# Designing a minibinder against an eIF-1/SUI1-like protein

The target is the translation initiation factor eIF-1/SUI1-like protein from Chamaesiphon.

Target sequence: MAKDTNKIAYREFGDEEPEEEVTELPPNQHKLKIEVSRKGKGGKTVTIVSGFQVSSETLISLTKTLKNQCGAGGAMKDNTIEIQGDHRQKLLEIVTKLGYKAKLSGG

Starting binder sequence: SRAEAVFSGFTPEERALYMKGMLYNPIYIAARRTGIMSPEAKAFFAKNPQFFALKKKIDARFDAVDAWENQ

Predicted complex (target, then binder):
Amino acid sequence: MAKDTNKIAYREFGDEEPEEEVTELPPNQHKLKIEVSRKGKGGKTVTIVSGFQVSSETLISLTKTLKNQCGAGGAMKDNTIEIQGDHRQKLLEIVTKLGYKAKLSGG
Amino acid sequence: SRAEAVFSGFTPEERALYMKGMLYNPIYIAARRTGIMSPEAKAFFAKNPQFFALKKKIDARFDAVDAWENQ
């Protein structure tokens, strides 16, 4: 059984190594965007924070924190967090305190 | 109110602990992979280990309210 024996061992240590599949950037390596939208339920205003590159577990925790600090409902989707109402400045302050880089955009 | 529904039966001290701890919690979770947690966050969790049990209780209240608001 000599076929690919060296190749198999080399594959485990070579350029075929799996890449990191779970993304968790340190906060200060982010470029978050914070904007308002009227696409909320019933045309209501929501504030959208996008640009996260974090695990789903971290995003869940961030969503709970942002809802809690704003006293508002919200949800997460596709590395994006939506908070009901216009909370642009407060959300900028919170994520900056957490170490993320963010800017207000659009509107 | 949402706050009244969630925080009923918790002391003002418990509410304050929850609110402060929730500010640090995302970094605590992220640190499992980044290895980075500020000295301020480390000090908070070392001083307040009871935060995690409190968080579990209050988060369940928030989850119930949010489930009702889902459409």

All structures and mutation effects described here come from computational prediction, not from measurement.

## 1. T34->F and E69->L

Binder T34, in helix 2, rests against target E24, while E69, in helix 4, grazes target G73. What happens when both become hydrophobic?

Result: Predicted affinity decreases. F34 reaches target E24, L25 and P26, but binder I36 leaves target P26, and L69 finds no stable partner. The ring may simply trade one contact for another.

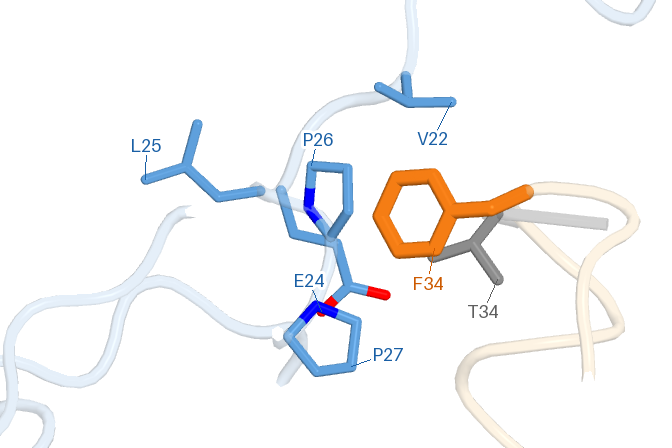
T34->F near target E24, L25 and P26, with the old side chain gray, the new one orange and target residues blue. Throughout, dashed lines are the polar contacts of just the one model drawn; only those that persist from model to model count as bonds in the text.

## 2. R2->K and D66->N

In binder helix 1, R2 touches target A72 and lies near the like-charged K67, with which binder D66 forms a salt bridge. Can similar side chains stand in for them?

Result: The calculation disfavors the pair. Neither replacement holds a steady target contact. Asparagine lacks the charge for the salt bridge, and lysine may be a poor substitute for arginine's broad, flat tip.

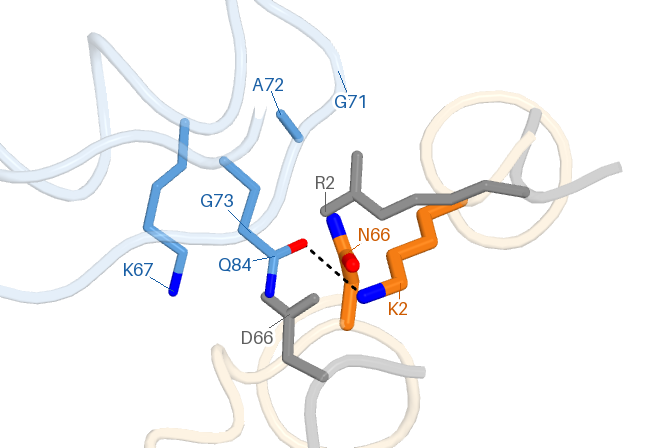
R2->K and D66->N beside target K67, G71, A72 and G73.

## 3. P26->I and D59->E

Binder P26, in helix 2, sits against S61, L62 and T65 of a target helix, and D59, in helix 4, pairs with target K64. How do larger residues fare here?

Result: The variant is predicted to be deleterious. I26 adds target L98 and E59 keeps the salt bridge, but the backbone hydrogen bond between binder M22 and target T65 disappears. Extra bulk may disturb how the helices meet.

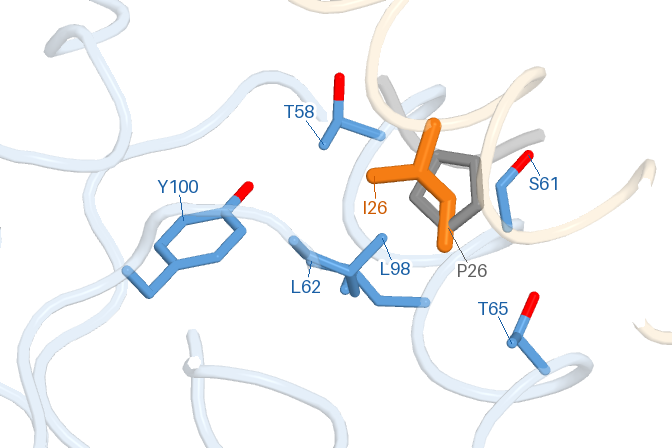
P26->I among target S61, L62, T65 and L98.

## 4. F10->Y and I27->Q

Binder F10 lies in a loop with no lasting target contact, and I27, in helix 2, touches target L98. What does added polarity do?

Result: Predicted affinity increases, making this variant the current lead. Q27 still meets target L98, Y10 stays off the target, and binder I29 gains contact with target S61. These small differences do not clearly explain the gain.

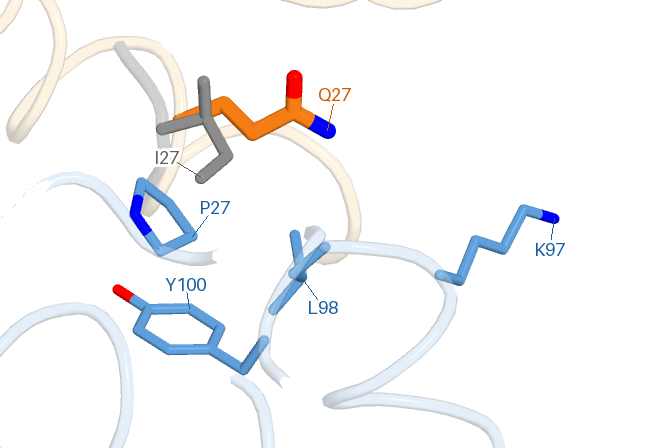
I27->Q near target K97, L98 and Y100.

## 5. M19->L and K20->E

In binder helix 2, M19 lies against target N68 and Q69, with a backbone hydrogen bond to Q69, while K20 has no regular partner. What follows from a branched side chain and a charge reversal?

Result: The variant is disfavored relative to the current lead. L19 keeps the hydrogen bond and the N68 contact but no longer nestles against Q69, and binder P26 loses target T65 and L98. Flexible methionine may fit better, though the charge change could also matter.

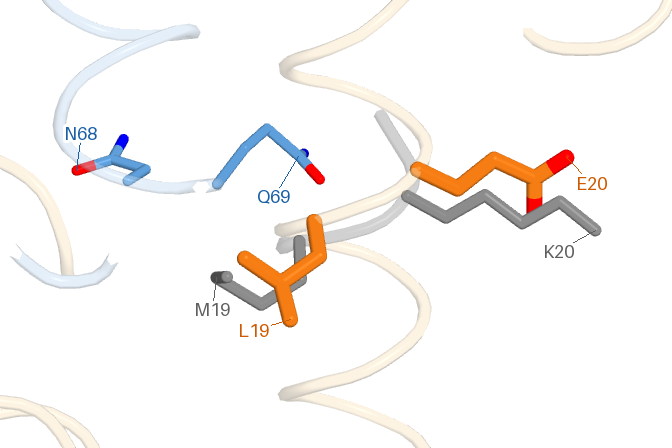
M19->L and K20->E beside target N68 and Q69.

## 6. M22->L and I36->K

Binder M22, in helix 2, contacts target K64 and has a backbone hydrogen bond with T65. I36, in a binder loop, touches target P26. Do leucine and lysine suit these sites?

Result: The pair is predicted to be beneficial and joins the current lead. L22 keeps the hydrogen bond and settles against target T65 and N68, while K36 leaves the target. Binder R2 gains hydrogen bonds to the backbone of target G71 and A72. Leucine may seat the helix better, but its effect is not isolated.

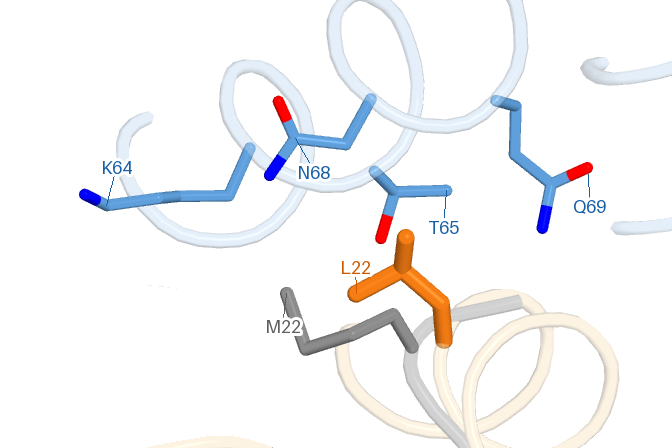
M22->L among target K64, T65, N68 and Q69.

## 7. R2->N and A30->L

Binder R2 now holds the target loop at G71 and A72, while A30, in helix 2, only brushes target E24 and T58. What if the first shrinks and the second grows?

Result: Predicted affinity decreases sharply, and the binder shifts position. L30 meets target E24, but N2 makes no stable contact, and binder R33 no longer rests against target E24 and S55. Asparagine is probably too short for the loop, and leucine may crowd R33.

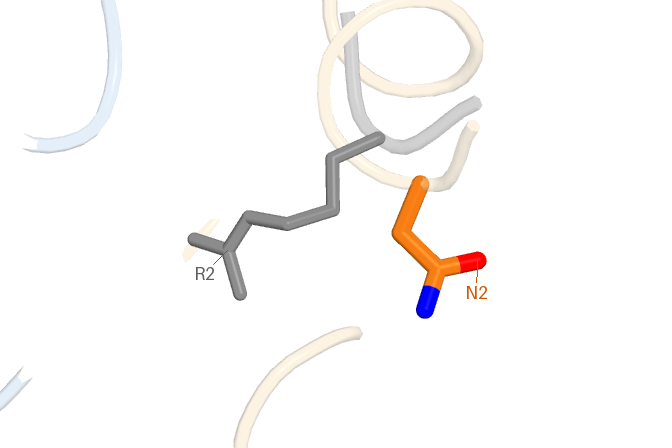
R2->N, with the old binder laid onto the new pose and no target residue near enough to draw.

## 8. L22->M and N25->D

Binder L22 rests against target T65 and N68, and N25, a turn along helix 2, hydrogen-bonds to target S61. How does restoring methionine combine with adding a negative charge?

Result: The calculation strongly disfavors this variant. D25 keeps the S61 bond, while M22 touches target K64 and T65 but misses N68. Binder R2 loses its hydrogen bond to target A72, and binder D63 its salt bridge to target K67. Methionine is the likelier cause, since its contacts change, although that is an inference.

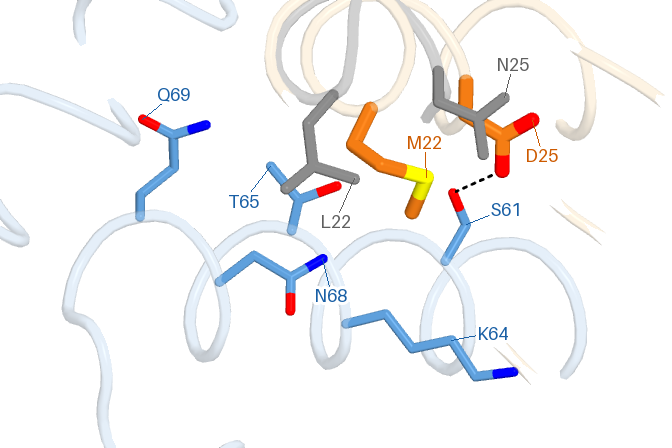
L22->M and N25->D along target S61, K64, T65 and N68.

## 9. T34->H and N70->Q

Binder T34 contacts target E24, and N70, at the end of helix 4, skims target K41. What do larger polar residues bring?

Result: Predicted affinity decreases. H34 adds a hydrogen bond to E24 and Q70 stays marginal, while binder L23 loses target Q69. A new bond to a loop glutamate may do little more than replace bonds to water.

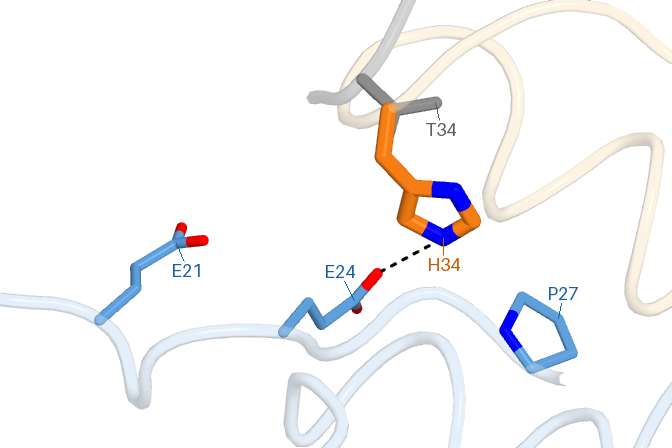
T34->H near target E21, E24 and P27.

## 10. L22->M and P26->V

Binder L22 meets target T65 and N68, and binder P26 meets target S61 and L62. How does this stretch respond to methionine and valine?

Result: The mutations are predicted to be strongly deleterious, and the pose moves. V26 adds target T65 and L98, but M22 retains only a contact with target K64, and binder N25 loses its bond to target S61. As with isoleucine, a branched residue at 26 may push the helices out of alignment, and methionine may contribute.

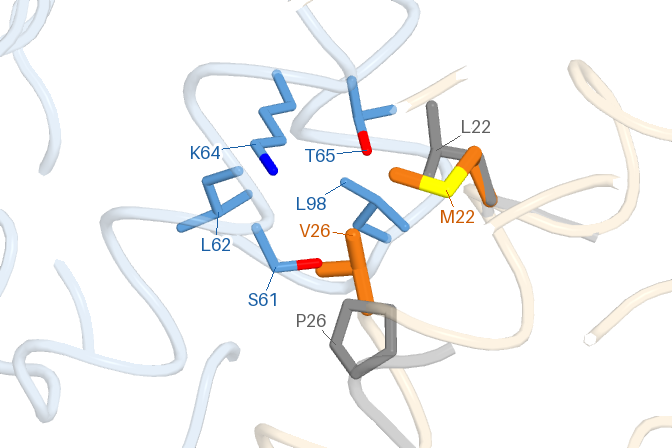
P26->V and L22->M near target S61, L62, K64 and T65, with the old binder laid onto the new pose.

## 11. R33->Y and F62->L

Binder R33, in helix 2, touches target E24, hydrogen-bonds to S55 and forms a salt bridge with E57. F62, in binder helix 4, leans on target N68. What comes of adding one aromatic ring and removing another?

Result: The calculation disfavors the exchange. Y33 reaches target V22 and hydrogen-bonds to E57, but the salt bridge and the S55 bond are gone. L62 moves to target K67. The acidic patch around position 33 probably prefers a positive charge.

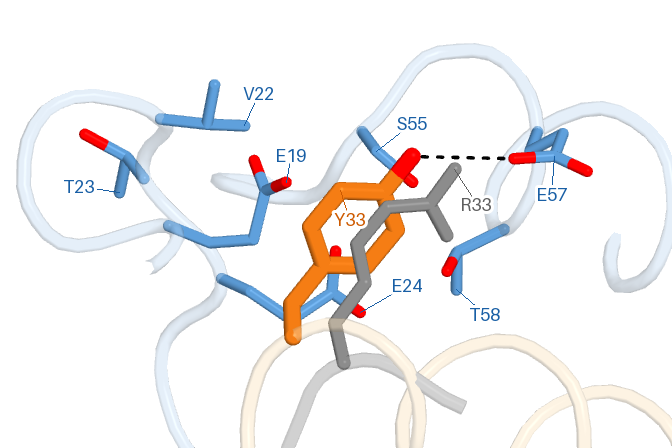
R33->Y among target V22, E24, S55 and E57.

## 12. R33->M and F62->L

Binder R33 again starts against target E24, S55 and E57, and F62 against target N68. With the same leucine at 62, how does methionine do at 33?

Result: Predicted affinity falls far below that of the current lead. M33 keeps only E24, L62 touches target K64 and K67, and binder R2 loses target G71. Because this variant and the previous one differ only at 33, the larger drop points to methionine, which plausibly lacks the polar group that S55 and E57 need.

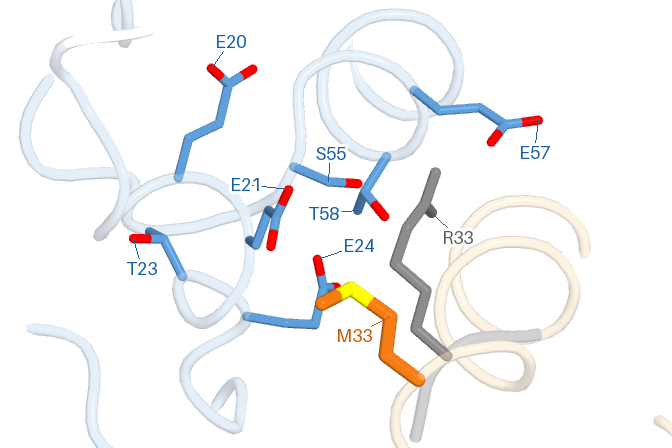
R33->M near target E24, S55 and E57.

## 13. N25->D and D66->E

Binder N25 hydrogen-bonds to target S61, and D66, in helix 4, pairs with target K67. What is the effect of a new acid at 25 and a longer one at 66?

Result: The variant is favored by the calculation and becomes the current lead. D25 keeps the S61 bond. E66 retains the salt bridge while also touching target G73 and hydrogen-bonding to the backbone of G74, so its extra reach may explain the gain. D25 appears tolerable, which adds to the suspicion of methionine in variant 8.

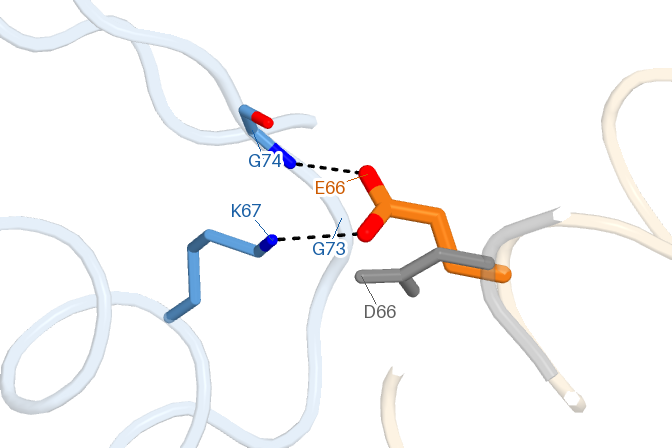
D66->E beside target K67, G73 and G74.

## 14. L22->P and F62->N

Binder L22 and F62 both contact target N68, and L22 also has its backbone hydrogen bond with target T65. How do proline and asparagine behave in their place?

Result: The pair is predicted to be highly deleterious. No reliable binding arrangement emerges, so new contacts cannot be assigned. Proline lacks a backbone NH and may distort helix 2 here, while asparagine removes a broad nonpolar surface.

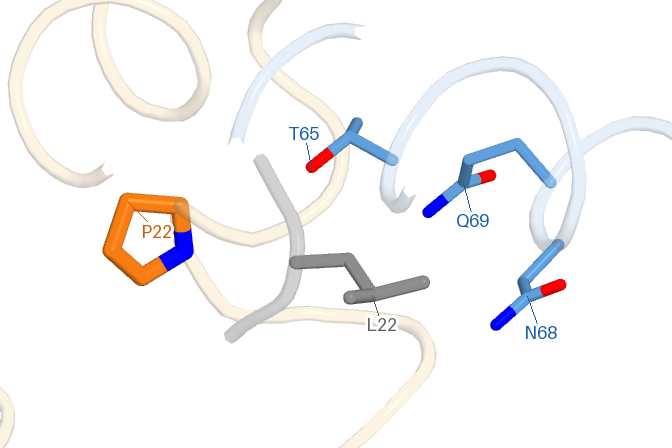
L22->P near target T65, N68 and Q69, with the variant laid onto the earlier design's pose.

## 15. P26->I and E66->D

Binder P26 touches target S61 and L62, while E66 spans target K67, G73 and G74. What happens with more bulk at one site and less length at the other?

Result: Predicted affinity decreases steeply as the binder repositions. I26 adds target L98, D66 keeps only the salt bridge, and the hydrogen bonds to target T65 and S61 vanish. Every variant with a branched residue at 26 loses the T65 bond, suggesting that proline sets the spacing.

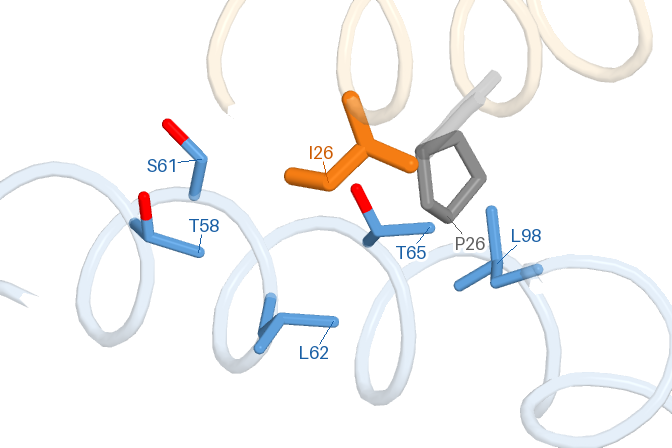
P26->I among target T58, S61, L62, T65 and L98.

## 16. D63->N and N70->S

In binder helix 4, D63 forms a salt bridge with target K64, and N70 lightly brushes target Q84. Does neutralizing one and shortening the other matter?

Result: The calculation disfavors this variant by a wide margin. N63 hardly reaches K64, and S70 has no stable partner. Binder R2 also loses its bond to target A72, and L23 its contact with target Q69. Since N70 contributes little contact, the lost charge pair is the more plausible cause.

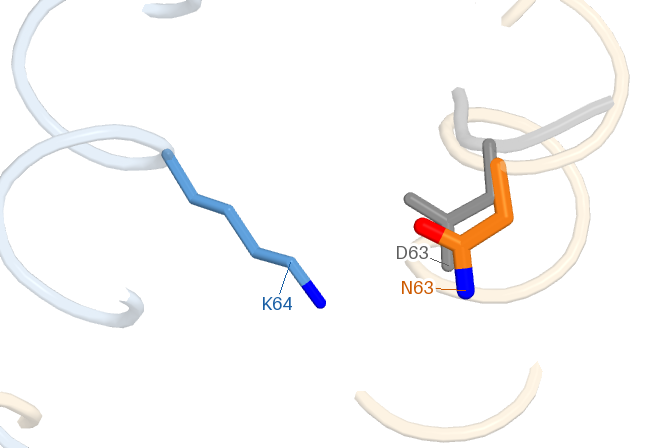
D63->N beside target K64, with the old binder laid onto the new pose.

## 17. R2->W and K55->Q

Binder R2 lies along target G71 and A72 and hydrogen-bonds to the A72 backbone. K55, in binder helix 4, has no steady contact. How do tryptophan and glutamine compare?

Result: A large decrease in affinity is predicted. W2 touches only G71, and Q55 remains unengaged. Like lysine and asparagine, tryptophan seems unable to match arginine's combination of reach and hydrogen bonding.

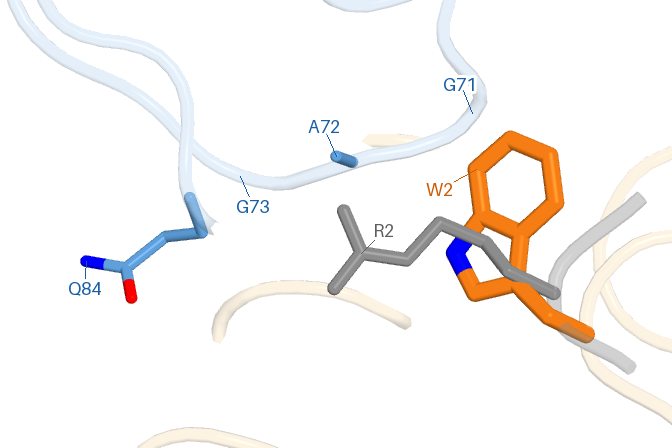
R2->W near target G71, A72, G73 and Q84.

## 18. M19->P and L22->S

Binder M19 rests on target Q69 and L22 on target T65 and N68, with backbone hydrogen bonds to Q69 and T65 respectively. What do smaller residues do to this face of helix 2?

Result: They are strongly disfavored by the calculation, which cannot place the binder with confidence. Proline may disrupt the helix, and serine gives up leucine's nonpolar surface, but there are no dependable contacts to confirm either idea.

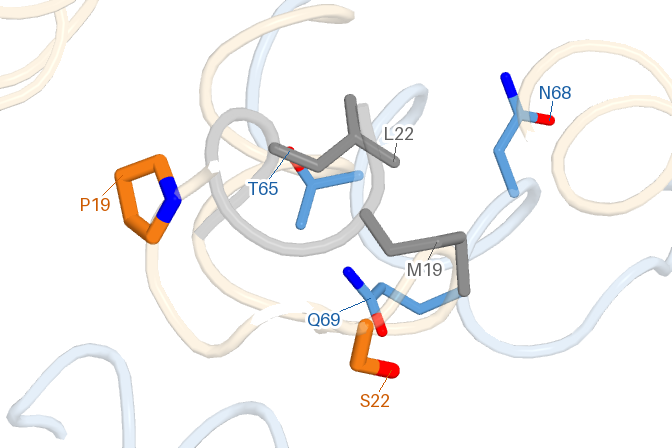
L22->S and M19->P near target T65, N68 and Q69, with the variant laid onto the earlier design's pose.

## 19. D25->G and F62->P

Binder D25 hydrogen-bonds to target S61, and F62 lies against target N68. What if the backbone becomes more flexible at one site and more constrained at the other?

Result: The change is predicted to be severely deleterious, and the bound pose becomes uncertain. Glycine and proline both tend to destabilize helices, so the variant may weaken helices 2 and 4 as well as remove interface side chains.

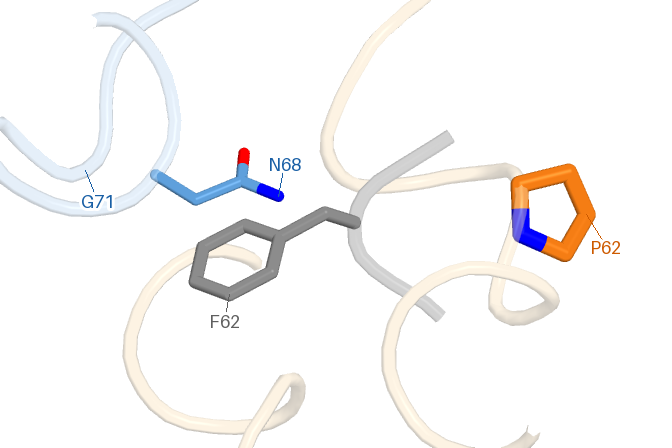
F62->P near target N68 and G71, with the variant laid onto the earlier design's pose.

## The final design

The best design is variant 13, which carries F10->Y, M22->L, N25->D, I27->Q, I36->K and D66->E. The calculation favors it strongly over the start and models its interface with confidence.

Final binder sequence: SRAEAVFSGYTPEERALYMKGLLYDPQYIAARRTGKMSPEAKAFFAKNPQFFALKKKIDARFDAVEAWENQ

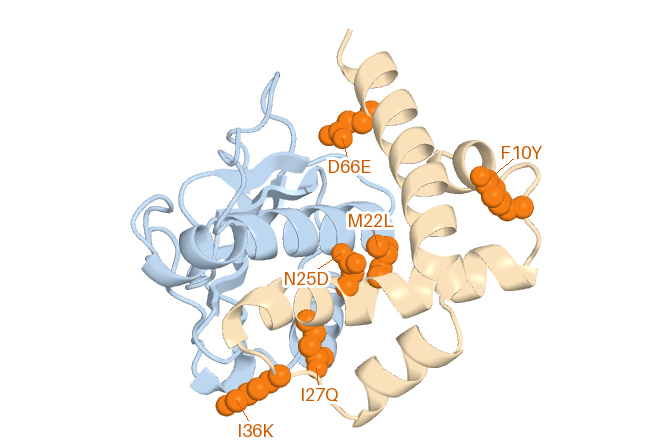
The whole final complex, with the target pale blue, the binder pale orange and side chains that differ from the start as orange spheres.

## What this target wants from a binder

The predictions favor a binder whose helix 2 lies closely along the target helix from E57 to Q69. Binder Y18, M19, L22 and L23 cover target T65, N68, Q69 and L98, with leucine preferred at 22. Aspartate or asparagine at binder position 25 hydrogen-bonds to target S61, beside the compact P26 and nonpolar I29. Arginine at 33 suits target E24, S55 and E57.

On binder helix 4, the predictions favor an aromatic F62 and a hydrogen-bonding D59 against target N68, along with acids facing the target's lysines: D63 for K64, and E66 for K67 and the G74 backbone. From helix 1, arginine at 2 holds the target's G71 and A72 loop.

Because mutations come in pairs, most individual effects remain inferences. Still, the predictions argue against replacing R2 or R33, neutralizing the acids at 63 or 66, putting branched residues at 26, or introducing new prolines or glycine into the contacting helices. Extra hydrophobic contacts do not raise predicted affinity in variants that give up the existing hydrogen bonds and charge pairs.